# Mutating a nanobody against protein sidekick-1-like

Target, protein sidekick-1-like from Amniota (possibly a single domain): MTGVTVRGLTPARTYQFRVCAVNHVGKGQYSAETSRLMLPEEPPSAPPKNIVASGRTNQSIMVQWQPPPETEHNGVLRGYILRYRLAGLPGTHQQRNITSPEVSYCLVTELIVWTQYEIQVAAYNGAGLGVFSRAVTEYTLQG

Starting nanobody, numbered sequentially along the chain: QVQLQESGGGLVQPGGSLRLSCAASGTPIKNLFMGWYRQAPGKERELVASILDETWTKYAESVEGRFTISRDNVKNTLYLQMNSLKPEDTAMYYCRDEINDSWGQGTQVTVSS

Backbone model:
Amino acid sequence: MTGVTVRGLTPARTYQFRVCAVNHVGKGQYSAETSRLMLPEEPPSAPPKNIVASGRTNQSIMVQWQPPPETEHNGVLRGYILRYRLAGLPGTHQQRNITSPEVSYCLVTELIVWTQYEIQVAAYNGAGLGVFSRAVTEYTLQG
Amino acid sequence: QVQLQESGGGLVQPGGSLRLSCAASGTPIKNLFMGWYRQAPGKERELVASILDETWTKYAESVEGRFTISRDNVKNTLYLQMNSLKPEDTAMYYCRDEINDSWGQGTQVTVSS
Repeated sequence: MTGVTVRGLTPARTYQFRVCAVNHVGKGQYSAETSRLMLPEEPPSAPPKNIVASGRTNQSIMVQWQPPPETEHNGVLRGYILRYRLAGLPGTHQQRNITSPEVSYCLVTELIVWTQYEIQVAAYNGAGLGVFSRAVTEYTLQG
Repeated sequence: QVQLQESGGGLVQPGGSLRLSCAASGTPIKNLFMGWYRQAPGKERELVASILDETWTKYAESVEGRFTISRDNVKNTLYLQMNSLKPEDTAMYYCRDEINDSWGQGTQVTVSS
């Protein structure tokens, strides 16, 4: 056997390896380390945290969050997708694209007065869209 | 409901070209996170290309330089231009709306001499 599969590594991280032979007497010398190997990016594996929504006007809701845990970014975050729809009804989401990864908020406008929405947020990186958060719900204000 | 309908698949010789279309209804596709996926028999479905906006596109390594994803917001249609087709591109191709996790029914592409 002249090879091995190494598992449990984190996407978008850089690794080096070395090997040694082992026999009944003990371990041999380690080889020289390999060149540095960066794993490809993968979409973020966790959603943004601590999502809070608050009615701001009768036709808008302010949404705030924190980035996903750094260990779950799986690459360099490039932004967020916020999706929303009327609460309690099956239907098509509308979206907002937050193109700056340092921005962790969105004022969702052009909503229906005094109406409850389901809101979810996902991060994305160069590899794609990550997982959406659990829905939070919130009303726009009364008129 | 978002409805996605693929078309444009067929039988083509190696080196040939096809253009897949995905007509969307029920939501505008402008700036929507969308993608093309494919599934060959006995294999898992894999991402081929995805697009969010004019500054964000991604291609699978195996198709980069040969395939181009695009969309026409007036026709509300997503496209996949496939050039220099190879037998390993043979698969059922699916259009996906990443935001609503909606899939089309698929269109078969077969590359064979």

All structures and binding effects here are computed, not measured.

## Candidate 1: W56Y and K58R

With W56Y and K58R in CDR2, the nanobody is predicted to bind about as well as before. Y56 keeps tryptophan's packing on target R78 and Y124 and its hydrogen bond to the N125 backbone, and trades packing on G126 and G128 for a bond to the G128 backbone. R58 moves from target A127 to a backbone bond with G126, but brings positive charge near R78. Gains and costs may cancel. The starting design remains the current lead.

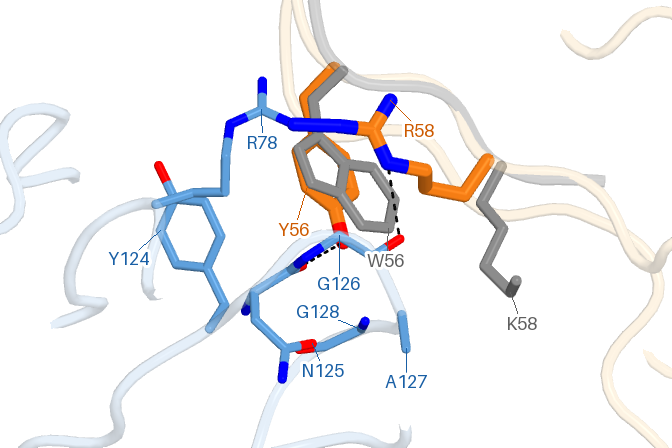
W56Y and K58R beside target R78 and Y124 through G128, with old side chains gray, new ones orange and target residues blue. These views use one predicted model apiece and draw its polar contacts as dashes; a bond that most other predictions lack is treated as absent in the text.

## Candidate 2: T27D and L52F

The T27D, L52F variant has far lower predicted affinity than the current lead, and no reliable bound structure emerges. In the lead, T27 in CDR1 rests on target T92, while L52 in CDR2 packs against I81, N97 and Y124. A new charge or a bulky ring could disturb these sites, but the effects cannot be separated. Both mutations are dropped.

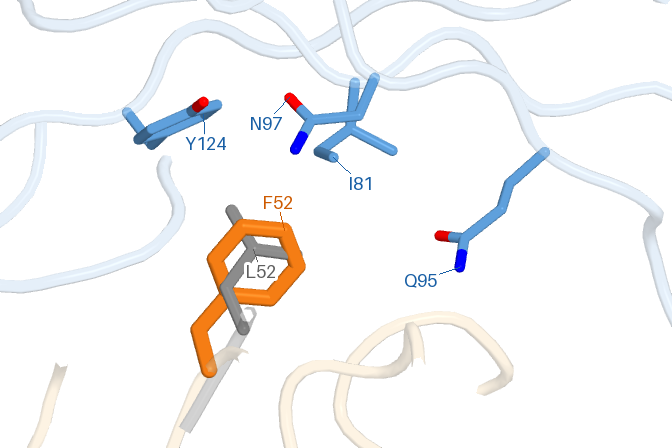
L52F with target I81, Q95, N97 and Y124.

## Candidate 3: F33I

In the model, F33I appears to compromise binding severely. The CDR1 phenylalanine spans target I81, Y124, G128 and L129, whereas isoleucine reaches only I81. The nanobody shifts, and its W56 loses the bond to the target N125 backbone. A short, branched side chain probably cannot cover this patch as a flat ring does. F33 stays.

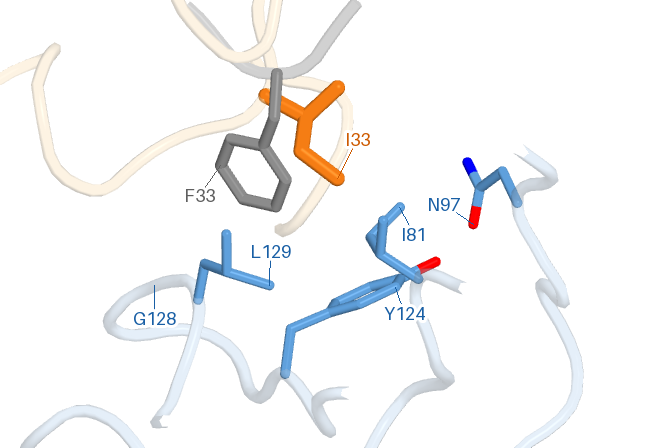
F33I among target I81, N97, Y124, G128 and L129.

## Candidate 4: T55D

If T55D is built into CDR2, the target is expected to find a tighter partner. Threonine only grazes target R78, while D55 hydrogen-bonds to it through its own backbone. The backbones of nanobody N31 and F33 also gain bonds to target N97 and Q95, though T27 leaves T92. Aspartate near arginine suggests charge attraction, but the modelled bond points more toward a better-seated loop. This becomes the current lead.

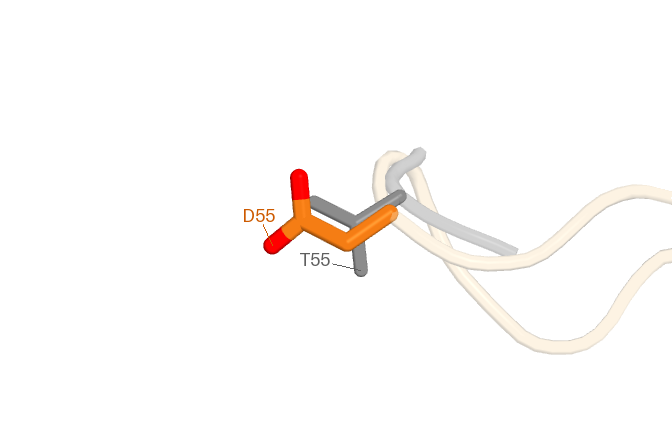
T55D, with no target residue close enough to be drawn.

## Candidate 5: L52M

For the L52M variant, computed affinity falls far below the current lead's. Methionine packs on target I81 and Y124 just as leucine does. The losses are in CDR1: N31 gives up its backbone bond to target N97, L32 leaves Q95, and F33 leaves I81. The longer side chain may unsettle that neighbouring loop in this sequence. The mutation is set aside.

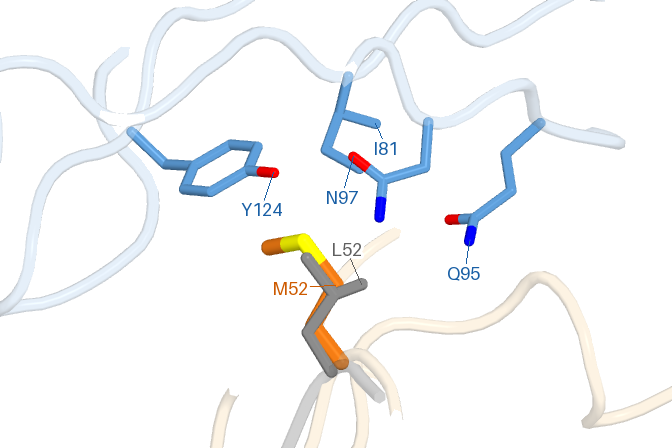
L52M near target I81, Q95, N97 and Y124.

## Candidate 6: M34L and I99V

Together, M34L and I99V appear to boost predicted binding. Position 34 in CDR1 has no lasting target contact with either residue. In CDR3, V99 keeps isoleucine's backbone bond to target R83 and its packing on R83, Q95 and F132, so the smaller side chain seems sufficient. Nanobody L32 and F33 lose contacts with target Q95, and the contacts leave the gain unexplained. Both mutations enter the current lead.

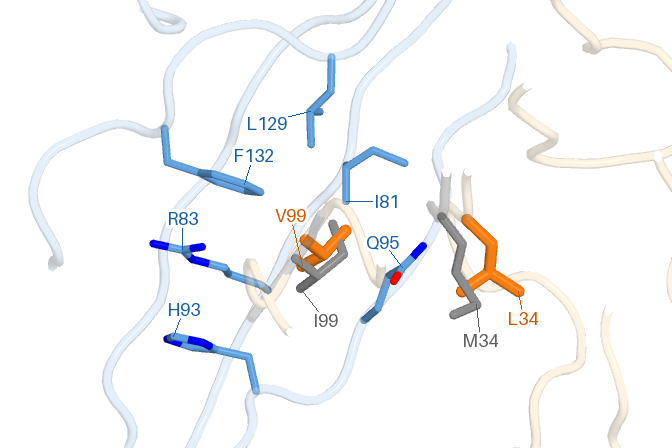
I99V and M34L, with target I81, R83, H93, Q95, L129 and F132.

## Candidate 7: K58E

Given K58E, the nanobody is predicted to be a much looser partner, with no dependable placement on the target. The CDR2 lysine packs on target A127 and donates a hydrogen bond to its backbone. Glutamate is shorter, oppositely charged and unable to donate that bond, which plausibly explains the loss. K58 is retained.

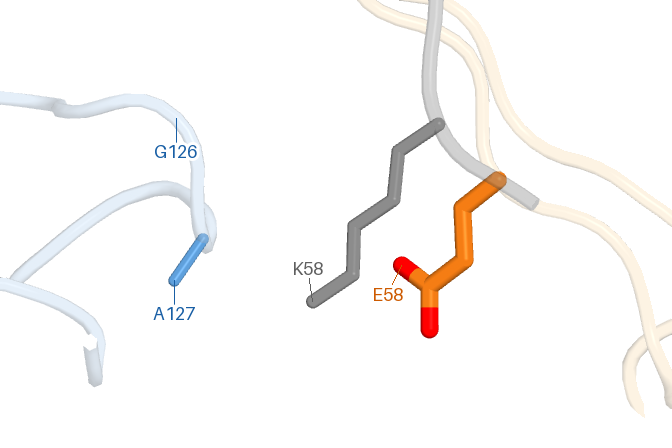
K58E beside target G126 and A127.

## Candidate 8: L52F and D55L

The variant carrying L52F and D55L shows much lower predicted affinity, and its binding mode is unresolved. Both mutations alter CDR2, where L52 packs on target I81 and Y124 and the D55 backbone bonds to R78. Phenylalanine at 52 also features in candidate 2, so crowding is a reasonable suspicion, though neither candidate isolates it. The current lead stands.

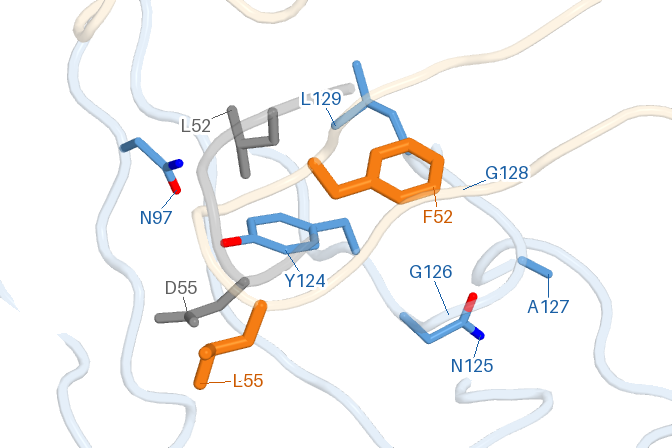
L52F and D55L, with target N97 and Y124 through L129.

## Candidate 9: F33G and L52V

By the calculation, F33G with L52V appears to damage binding heavily, leaving no trustworthy complex. Nanobody F33 and L52 both cover target I81 and Y124, and F33 extends to G128 and L129. Removing one side chain and shortening the other probably strips too much from this largely hydrophobic contact. Neither is kept.

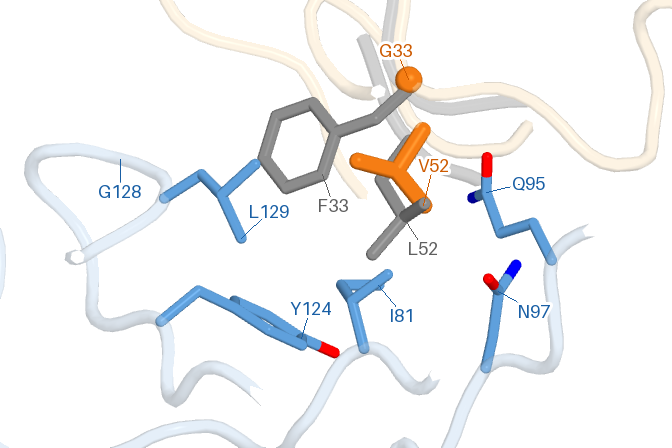
F33G and L52V laid onto the earlier design's pose, with target I81, Q95, N97, Y124, G128 and L129.

## Candidate 10: F33M

If F33M is introduced, the target should meet a looser partner, according to the model. Methionine holds target I81 and L129 but misses Y124 and G128. Nanobody V99 picks up target I81 as L52 loses it, and L32 regains Q95. A flexible hydrophobic chain seems to replace only part of the ring's broad surface, so the current lead keeps F33.

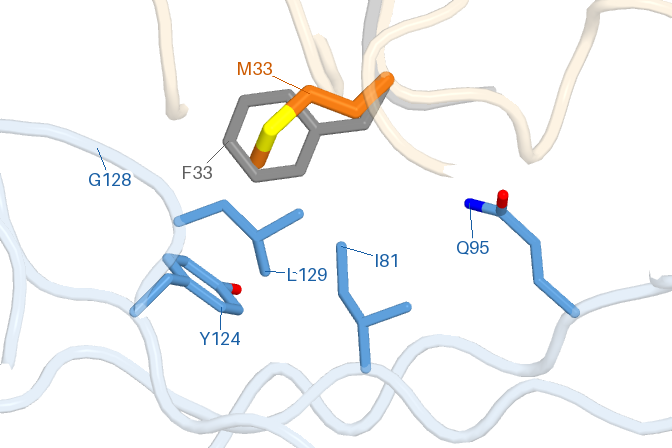
F33M among target I81, Q95, Y124, G128 and L129.

## Candidate 11: K30H and L52M

The K30H, L52M variant has higher predicted affinity than the current lead. H30 in CDR1 just brushes target N97, where lysine had no stable contact. M52 keeps the packing on target I81 and Y124 and adds a backbone bond to N97. Nanobody N31 exchanges its two backbone bonds for packing on target Q95 and R96 and a side-chain bond to the N97 backbone, while F33 leaves I81.

L52M alone fares badly in candidate 5, so its effect seems to depend on context, whether H30 or the L34 and V99 acquired since. The pair is carried into the current lead.

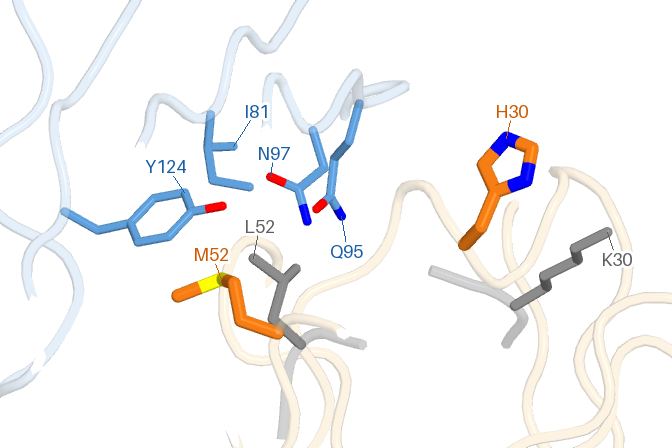
L52M and K30H, with target I81, Q95, N97 and Y124.

## Candidate 12: N31S and K58N

In the prediction, N31S plus K58N appears to weaken binding sharply. S31 makes only a backbone bond to target Q95, losing asparagine's packing and its bond to the N97 backbone. N58 bonds to the target backbone at A127 instead of G126. Nanobody M52, D53 and D97 lose contacts with target N97, T99 and Q95, respectively. Gains at nanobody W56, V99 and N100 apparently do not compensate. Either shortened side chain could be responsible, and both are discarded.

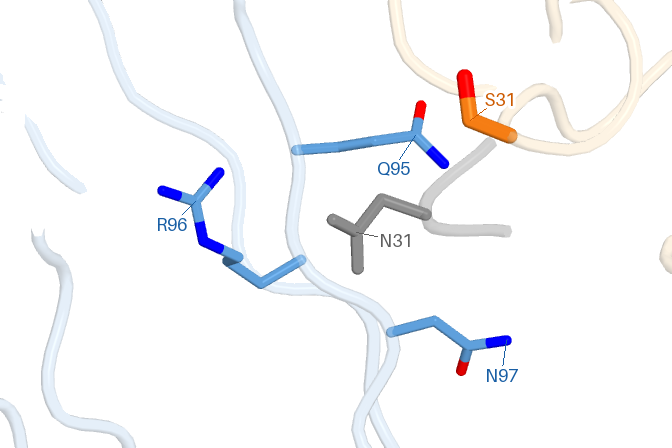
N31S beside target Q95, R96 and N97.

## Candidate 13: T27Y and F33H

With T27Y and F33H in CDR1, the nanobody is expected to hold the target far more loosely. Y27 packs on target Q94 and Q95, where threonine scarcely reaches Q94, and H33 keeps the contact with L129. However, nanobody Q1 and N31 lose their bonds to target T92 and N97. The large tyrosine may displace the loop, or polar histidine may suit its hydrophobic neighbour poorly. The current lead is unchanged.

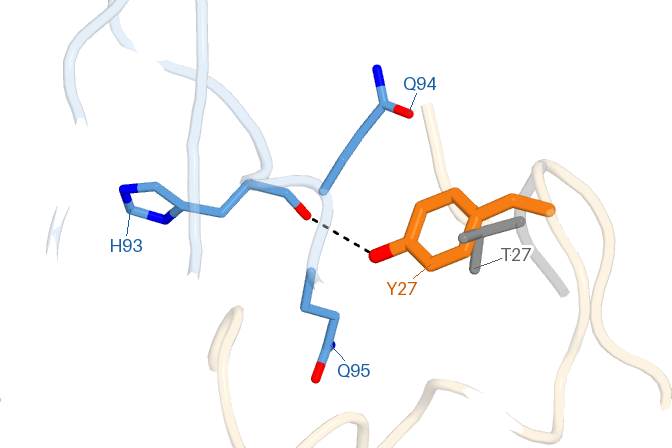
T27Y alongside target H93, Q94 and Q95.

## Candidate 14: V99H

The V99H variant falls well short of the current lead, with a large drop in modelled affinity. Histidine keeps the packing on target R83, Q95 and F132 and adds a hydrogen bond to R83. Nanobody D53 gains a bond to target Y124, but F33 loses L129 and D97 loses Q95. Since isoleucine and valine are both accommodated, the wider, polar ring probably disturbs the surrounding fit. V99 stays.

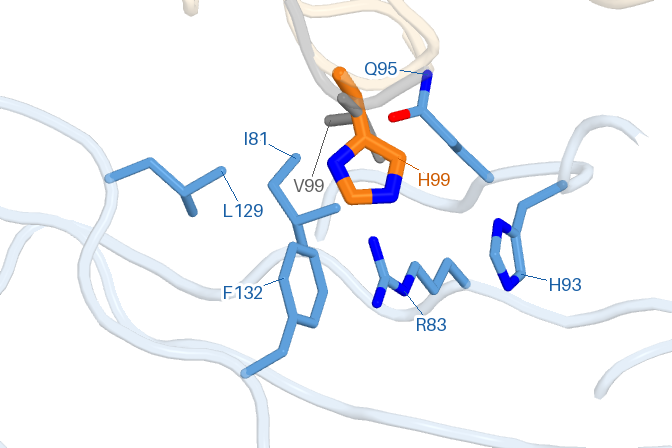
V99H among target I81, R83, H93, Q95, L129 and F132.

## Candidate 15: F33L and D55P

Computationally, F33L with D55P appears to impair binding greatly. L33 touches target I81 and Y124 as well as L129, but P55 loses the bond to R78. Nanobody W56 lets go of target Y124 and N125, and M52 exchanges I81 for G126. Proline restricts the backbone and may distort CDR2, although the leucine could also contribute. Both are dropped.

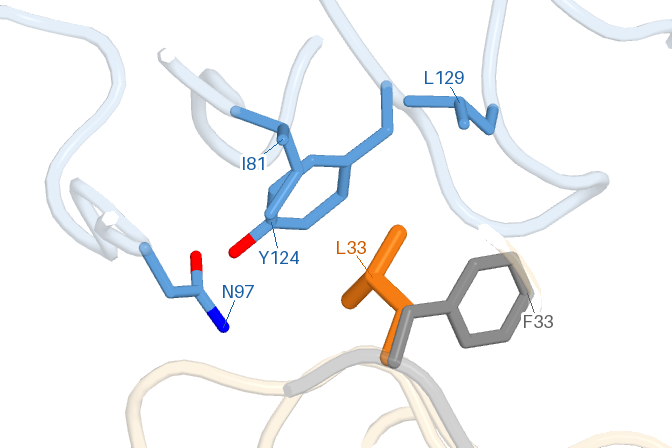
F33L near target I81, N97, Y124 and L129.

## Candidate 16: N100T

Putting N100T into CDR3 is predicted to give the target a looser partner. Asparagine packs on target T92 and H93 and bonds to the H93 backbone, while threonine keeps only the H93 packing. Nanobody N31 and D53 also lose packing on target Q95 and T99, though V99 gains I81. Threonine's hydroxyl probably lacks the amide's reach, and N100 remains.

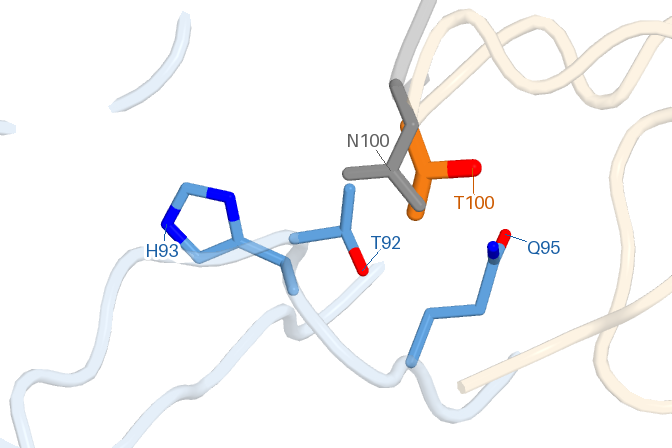
N100T beside target T92, H93 and Q95.

## Candidate 17: D55M

For the D55M variant, computed affinity is similar to the current lead's. Methionine preserves the backbone bond to target R78, and no other contact changes. This suggests that negative charge is dispensable here and that backbone placement matters more. With no clear gain, D55 stays.

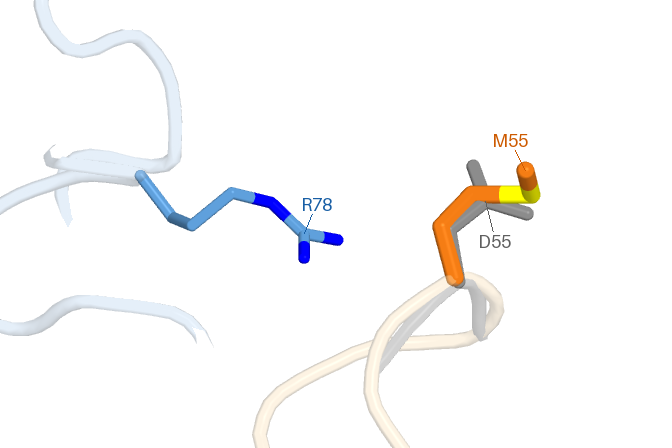
D55M next to target R78.

## Candidate 18: N100R

In the model, N100R appears to undermine binding severely, and no credible bound arrangement is found. Arginine can donate hydrogen bonds, but it is much longer than asparagine and charged. It probably cannot reproduce the close fit against target T92 and the H93 backbone. The mutation is not kept.

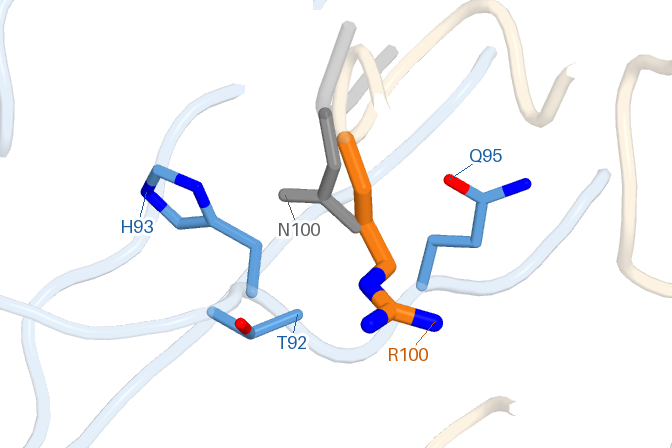
N100R with target T92, H93 and Q95.

## The final design

The best design overall is candidate 11, which carries K30H, M34L, L52M, T55D and I99V. It is predicted to bind far better than the starting nanobody, with a confidently modelled interface.

Final sequence: QVQLQESGGGLVQPGGSLRLSCAASGTPIHNLFLGWYRQAPGKERELVASIMDEDWTKYAESVEGRFTISRDNVKNTLYLQMNSLKPEDTAMYYCRDEVNDSWGQGTQVTVSS

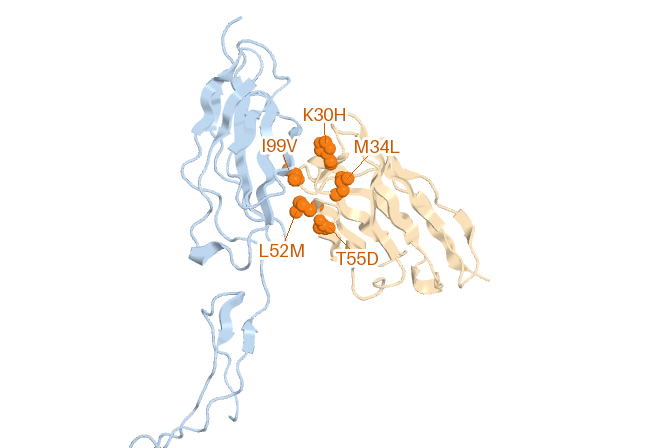
The final complex, with the target pale blue, the nanobody pale orange and side chains that differ from the start as orange spheres.

## What this target wants

The predictions favor hydrophobic cover over target I81, Y124 and L129. That means phenylalanine at nanobody position 33 and leucine or, depending on context, methionine at 52. A compact aliphatic residue at 99 suits target R83, Q95 and F132.

Around target R78 and Y124 through G128, they favor an aromatic hydrogen-bond donor at 56 and a long donor such as lysine at 58. Position 55 accepts aspartate or methionine, both presenting the backbone to R78. Asparagines at 31 and 100 supply bonds to the target backbone at N97 and H93.

The same predictions argue against replacing F33 or N100, placing glutamate at 58, or putting histidine at 99. Phenylalanine at 52 and proline at 55 are also suspect, though each is seen only alongside another mutation.